# Reading a nanobody interface with an MpsC domain protein

One valine on the target does double duty: its backbone hydrogen-bonds to the nanobody's CDR3 loop, while nonpolar side chains from that loop gather against it. It belongs to the Na+-translocating membrane potential-generating system MpsC domain-containing protein from Bacillales.

Target sequence: MTRIVHTFNNLVRDVRKKHVGKGPDQITTRFVGSWAVCEMKGNMTSVEKFAIRNDEGKRIVRELRTTFVKEIYKESQIRSEIENVVDAKLITLFCDFDVELDIAVTVYVFDRPLGLDGDT

Starting nanobody: QVQLQQSGGGLVQAGGSLRLSCAASGRTFSIKTTGWFRQAPGKEREFVGGILRIGSFTTYADSVRGRFTISRDDAKATVYLQMNSLKPEDTAVYYCATSPGHILEFRPENFDIWGQGTQVTVSS

Every structure and binding effect here comes from a model's prediction of the interface, not from measurement. Numbering runs sequentially along each chain, without an antibody scheme. Each mutant changes the incumbent, the best nanobody so far.

## The CDR2 face and the CDR3 backbone

Nanobody Ile54 rests on target Leu64 and Thr67, Phe57 covers target Val47, Ala51, Ile60 and Leu64, and Gly101 grazes target His19. What does Ile54Leu + Phe57Leu + Gly101Phe do?

Result: Predicted affinity decreases sharply, and the model finds no reliable pose. Leucine may cover the nonpolar patch less well than a ring, or the loop may need glycine's flexibility; the changes cannot be separated.

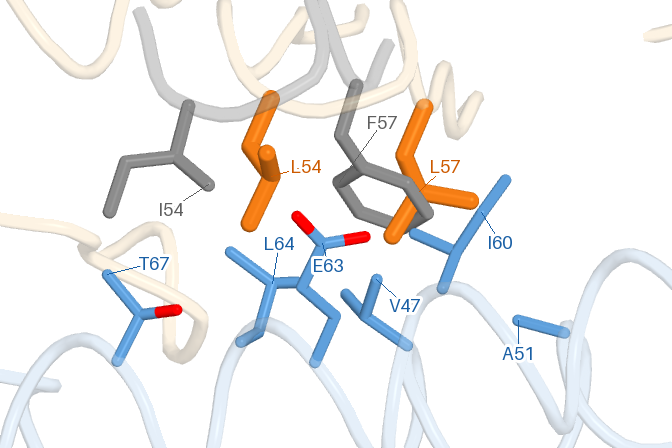
Phe57Leu and Ile54Leu near target Ile60, Leu64 and Thr67, with old side chains gray, new ones orange and target residues blue. Each close-up shows one of several predicted models, with close polar atoms joined by dashes; only those that persist from model to model count as bonds in the text.

Nanobody Leu52 meets target Leu64, Glu105 hydrogen-bonds to the backbone of target Val20 and lies against Gly21, and Phe106 meets target Val47. How does Leu52Val + Glu105Asp + Phe106Tyr fare?

Result: It scores far below the incumbent, with no trustworthy placement. Each change is conservative, so the fit may be sensitive to side-chain length or an added hydroxyl.

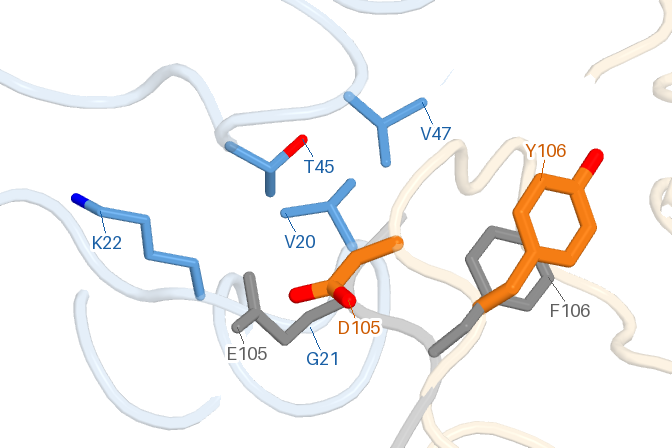
Glu105Asp and Phe106Tyr beside target Val20, Gly21, Thr45 and Val47.

Nanobody Arg53 has no lasting target contact, while His102 bonds backbone to backbone with target His19 and leans on target Phe68 and Glu71. What follows from Arg53Lys + His102Phe?

Result: The pair is computed to be favorable and becomes the incumbent. Phe102 keeps histidine's contacts, and Lys53 stays clear of the target. A ring plausibly suits the spot beside target Phe68, but the unchanged contacts do not explain the gain or assign it to either change.

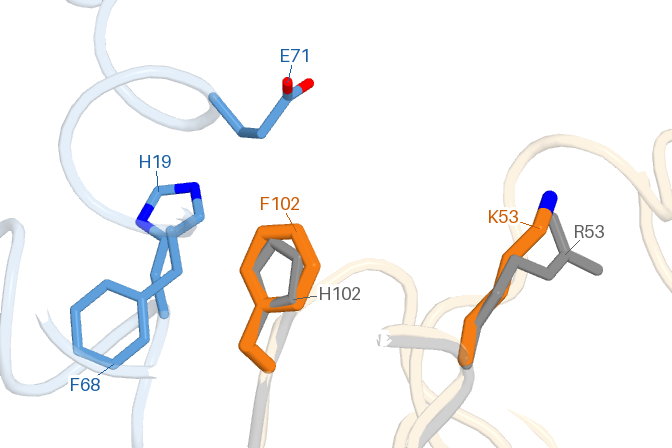
His102Phe and Arg53Lys, shown with target His19, Phe68 and Glu71.

## CDR3 around target Val20 and Thr45

Nanobody Ile54 contacts target Leu64 and Thr67, Gly101 skims target His19, and Ile103 sits against target Val20. What happens with Ile54Val + Gly101His + Ile103Arg?

Result: The mutant is much less likely to bind, by the model, and its pose is uncertain. A charge beside a nonpolar valine could be costly, as could bulk in place of glycine.

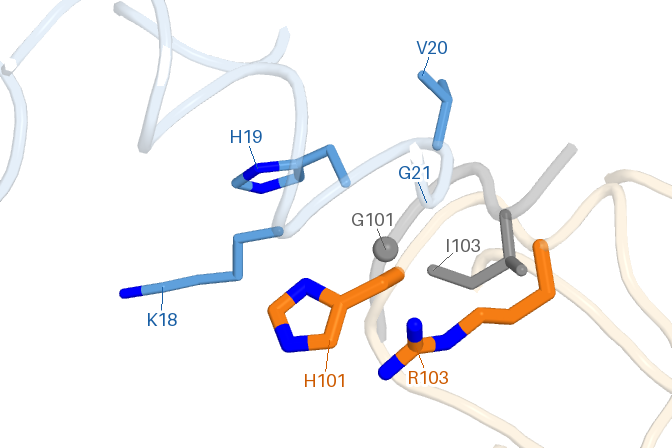
Ile103Arg and Gly101His beside target Lys18, His19, Val20 and Gly21.

Nanobody Phe102 lies on target Phe68 and Glu71, and Ile103 on target Val20. Its Leu104 nestles among target Val20, Thr45 and Glu48, with backbone hydrogen bonds to Val20 and Thr45. Where does Phe102Ala + Ile103Val + Leu104Thr land?

Result: It scores far below the incumbent. The backbone bonds survive, and Thr104 adds hydrogen bonds to target Thr45 and Glu48. However, Ala102 trades target Phe68 and Glu71 for Leu64, Val103 only brushes target His19 and Val20, and nanobody Phe57 loses target Leu64. The new polar bonds apparently cannot repay the lost packing.

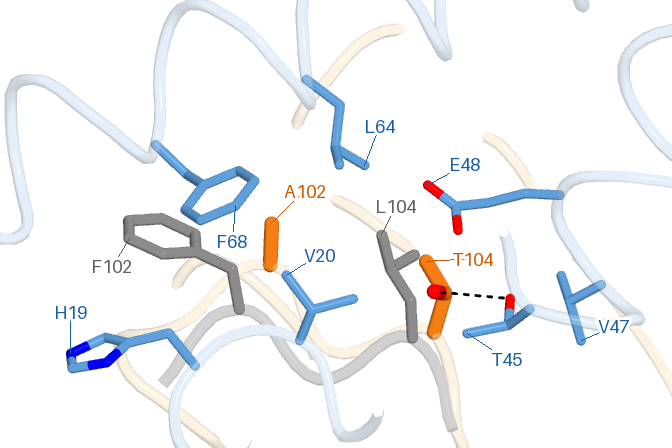
Leu104Thr and Phe102Ala among target Val20, Thr45, Glu48, Leu64 and Phe68.

Nanobody Thr59 touches target Val47, and Leu104 fills the space by target Val20, Thr45 and Glu48. What comes of Thr59Leu + Leu104Tyr?

Result: The pair is computed to be strongly unfavorable, and no dependable complex emerges. Tyrosine may be too long and rigid for leucine's place, though the change at 59 could contribute.

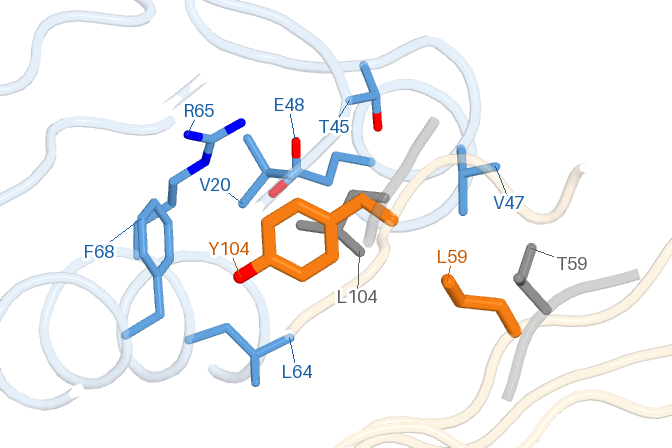
Leu104Tyr and Thr59Leu near target Val20, Thr45, Val47 and Glu48.

Nanobody Ile103 and Leu104 both press on target Val20, while Asn110 only just reaches target Gly21. How does Ile103Val + Leu104Phe + Asn110Lys compare?

Result: Predicted affinity decreases steeply, and the model cannot place the nanobody with confidence. Phenylalanine keeps position 104 nonpolar, so shape may matter there too, but the accompanying changes cloud that inference.

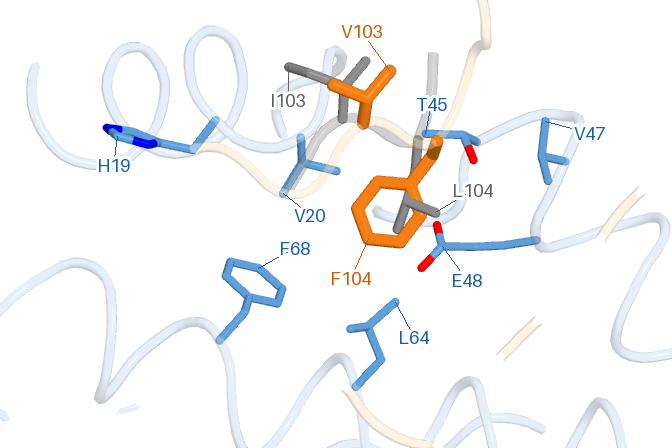
Leu104Phe and Ile103Val near target His19, Val20, Thr45 and Glu48.

## Target Val47 and the loops around it

Nanobody Phe57 spans target Val47, Ala51, Ile60 and Leu64, and in this incumbent Phe106 merely grazes target Val47. What is the effect of Phe57Tyr + Phe106Asp?

Result: By the model, binding is far less likely, with no settled pose. Both changes bring polar groups toward a greasy surface, where they would probably shed water without finding partners.

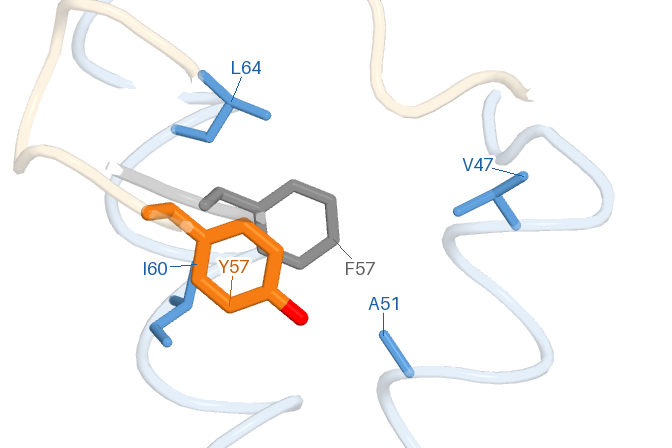
Phe57Tyr against target Val47, Ala51, Ile60 and Leu64.

Nanobody Thr59 lies against target Val47, and Glu105 pairs with the backbone of target Val20 while touching Gly21. What does Thr59Ser + Glu105Gln bring?

Result: The mutant scores far below the incumbent and lacks a credible pose. It gives up only a methyl group and a negative charge. Either might matter, but the known contacts do not explain so large a drop.

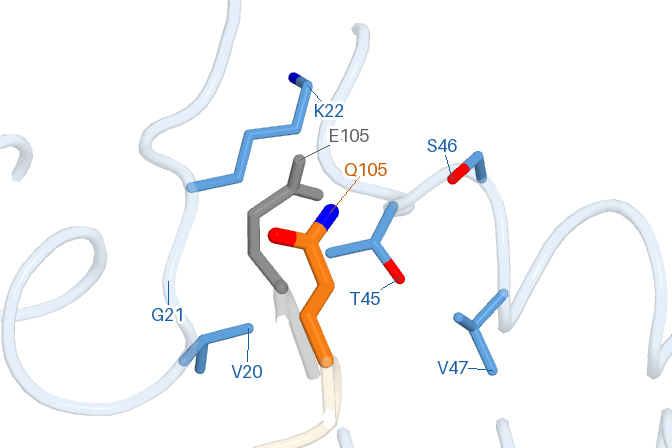
Glu105Gln beside target Val20, Gly21, Lys22 and Thr45.

Nanobody Phe102 rests on target Phe68 and Glu71, while Phe106 and Asn110 lightly touch target Val47 and Gly21, respectively. How does Phe102Met + Phe106Tyr + Asn110Met turn out?

Result: It is computed to be highly unfavorable, leaving no contacts that can be trusted. Flexible methionine may replace a flat ring poorly. Phe106Tyr has now appeared in two heavy losses, though never alone.

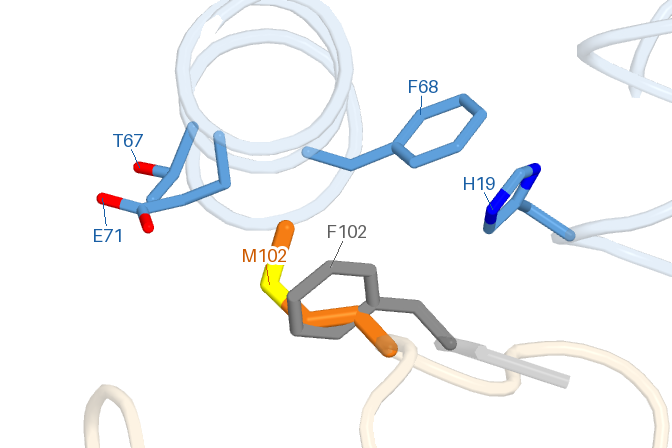
Phe102Met near target His19, Thr67, Phe68 and Glu71.

Nanobody Leu104 and Glu105 both hydrogen-bond to the backbone of target Val20, and Leu104 also touches target Thr45 and Glu48. What happens with Leu104Arg + Glu105Arg?

Result: Predicted affinity decreases greatly, and no convincing arrangement is found. Arginine could in principle pair with target Glu48, but adjacent long, positive side chains probably disturb the close fit that backbone pairing requires.

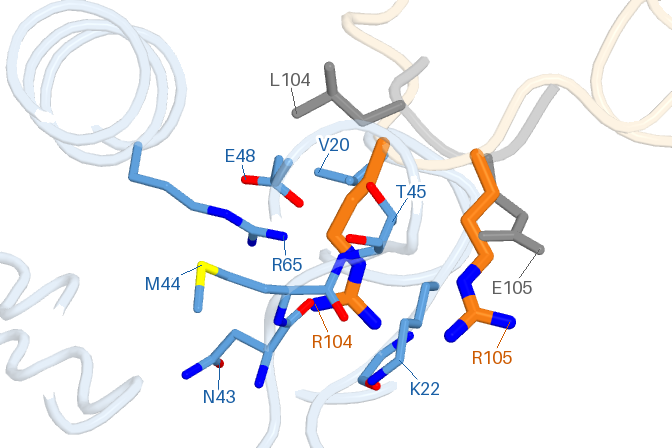
Leu104Arg and Glu105Arg, overlaid on the earlier design's pose, near target Val20, Lys22, Thr45 and Glu48.

## The helical surface at target Val47, Leu64 and Phe68

Nanobody Leu52 now only brushes target Leu64, and Phe102 sits against target Phe68 and Glu71. Where does Leu52Ile + Phe102Asp stand?

Result: It scores far below the incumbent, with its position unresolved. Aspartate removes the ring and puts a negative charge near target Glu71, making it the likelier cause, though an unproven one.

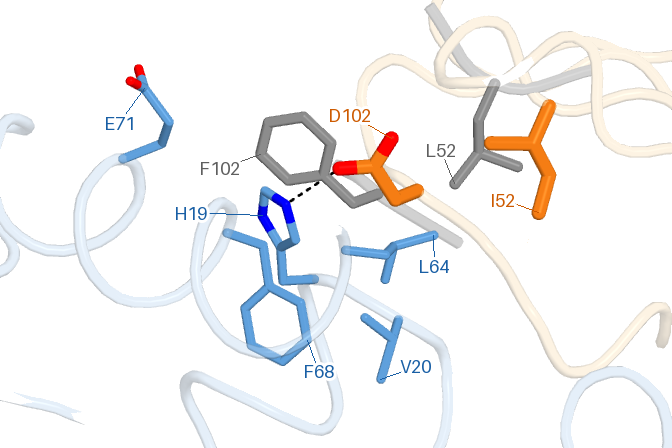
Phe102Asp and Leu52Ile with target His19, Leu64, Phe68 and Glu71.

Nanobody Phe106 makes glancing contact with target Val47. What does Phe106Trp do by itself?

Result: The mutant is much less likely to bind, by the model, and has no reliable pose. This loss belongs to one change. The larger ring may crowd the interface or reshape CDR3, so a light contact need not mean spare room.

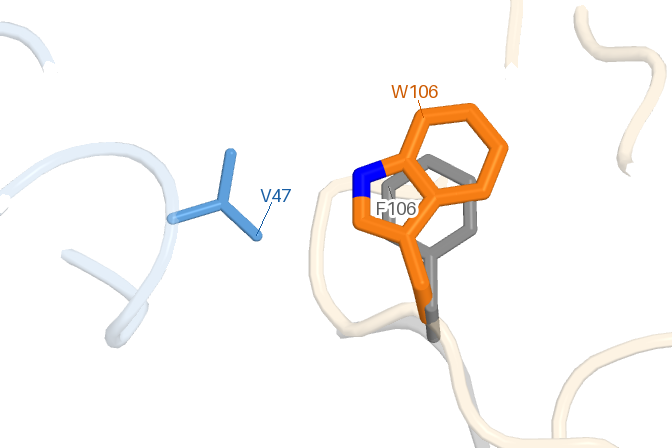
Phe106Trp next to target Val47.

Nanobody Leu52 skirts target Leu64, while Phe102 meets target His19, Phe68 and Glu71. How does Leu52Tyr + Phe102Val fare?

Result: The pair is computed to be very unfavorable, and its placement is doubtful. Valine probably cannot reach as far as a ring at 102, and tyrosine may overfill position 52.

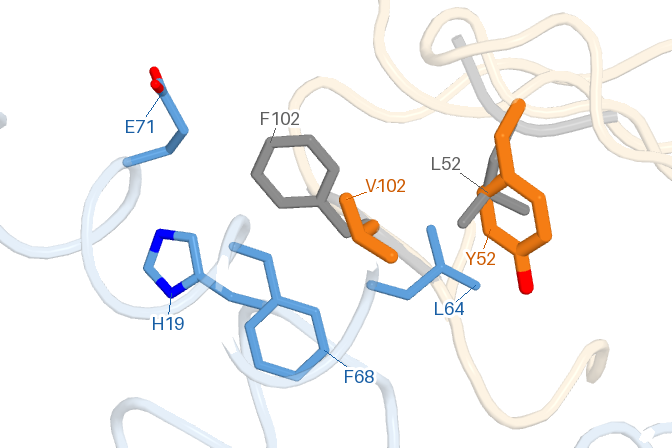
Phe102Val and Leu52Tyr, overlaid on the earlier design's pose, with target His19, Leu64, Phe68 and Glu71.

## The loop edges and the helix bearing target Leu64

Nanobody Gly55, in CDR2, has no consistent contact with the target. What comes of Gly55Leu?

Result: Predicted affinity increases, and this mutant becomes the incumbent, retaining Lys53 and Phe102. Leu55 settles on target Ile60, Glu63 and Leu64. The gain belongs to this change alone, likely because it extends the nonpolar surface formed by nanobody Ile54 and Phe57.

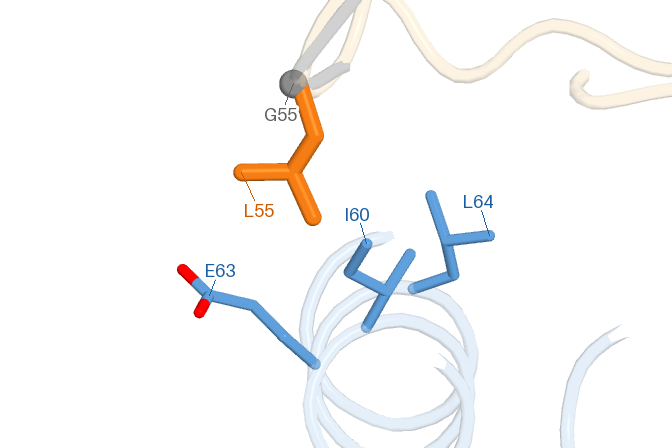
Gly55Leu against target Ile60, Glu63 and Leu64.

Nanobody Arg107, in CDR3, has no regular partner on the target. What is the effect of Arg107Asn?

Result: The mutant scores about level with the incumbent and is not carried forward. Asn107 also stays off the target, suggesting that the charge here matters little to the interface.

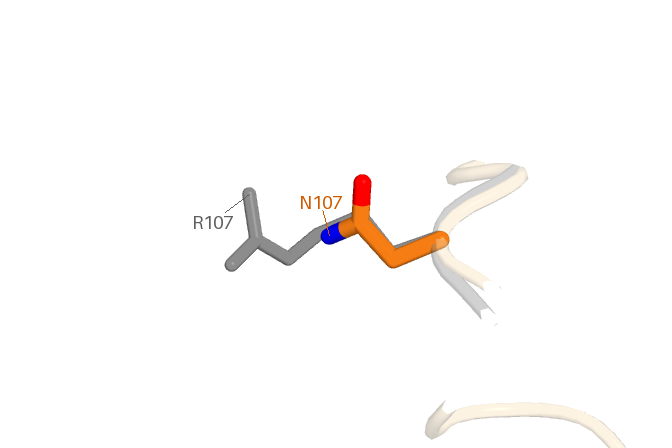
Arg107Asn, with no target residue near enough to be drawn.

Nanobody Leu55 covers target Ile60, Glu63 and Leu64, and Thr59 contacts target Val47. How does Leu55His + Thr59Met compare?

Result: It scores below the incumbent. His55 keeps target Glu63 and Leu64 but loses Ile60. Met59 still meets target Val47, which gains nanobody Leu104 as a neighbor and loses Phe57 and Phe106. The more polar histidine may suit the helix less well, or methionine may displace the rings.

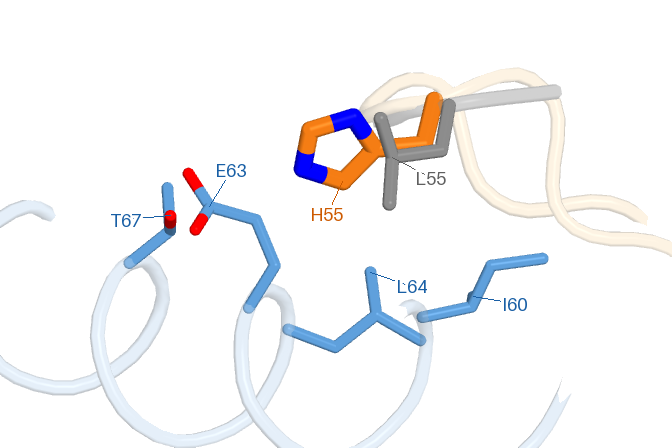
Leu55His beside target Ile60, Glu63, Leu64 and Thr67.

Nanobody Ile54 rests on target Leu64 and Thr67, Thr59 on target Val47, and Phe102 on target Phe68 and Glu71. What follows from Ile54Val + Thr59Pro + Phe102His?

Result: The mutant is more likely to bind, by the model, and becomes the incumbent. Each changed position keeps its partners, while nanobody framework residue Phe47 gains target Val47 and Leu104 gains target Phe68. Proline may subtly reseat the nanobody, but no change can be credited alone. Histidine's return shows that position 102 need not be phenylalanine, and Ile54Val, earlier part of a heavy loss, is acceptable in this company.

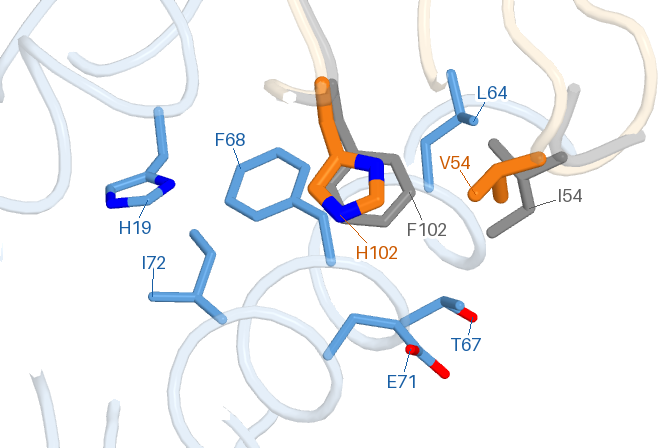
Phe102His and Ile54Val near target His19, Leu64, Thr67, Phe68 and Glu71.

## The whole interface

The best design overall carries Arg53Lys + Ile54Val + Gly55Leu + Thr59Pro. It scores far above the starting nanobody, and its interface is predicted with confidence.

Final nanobody: QVQLQQSGGGLVQAGGSLRLSCAASGRTFSIKTTGWFRQAPGKEREFVGGILKVLSFTPYADSVRGRFTISRDDAKATVYLQMNSLKPEDTAVYYCATSPGHILEFRPENFDIWGQGTQVTVSS

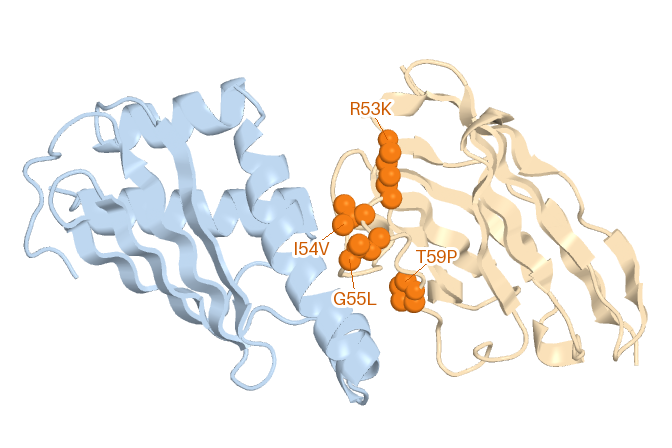
The final complex, with the target pale blue, the nanobody pale orange and side chains that differ from the start as orange spheres.

The predictions favor a CDR3 that pairs its backbone with target His19 and Val20 through nanobody positions 102, 104 and 105. They favor a ring at 102, histidine or phenylalanine, against target Phe68 and Glu71, followed by Ile103, Leu104, Glu105 and Phe106. Every mutant altering 103 through 106 scores far lower, although only Phe106Trp is tested alone.

In CDR2, the model prefers nonpolar cover for the target helix around Ile60 and Leu64: valine or isoleucine at 54, leucine at 55 and phenylalanine at 57. Compact proline or threonine at 59 suits target Val47. From the framework, nanobody Phe47 also meets that valine, and nanobody Arg65 rests on target Phe50.

The predictions argue against enlarging the ring at 106 and, more tentatively, against removing the ring at 102, resizing Leu104, or bringing charges onto the nonpolar patches. What they favor most clearly is preserving the CDR3 fit while adding nonpolar contact on the neighboring target helix.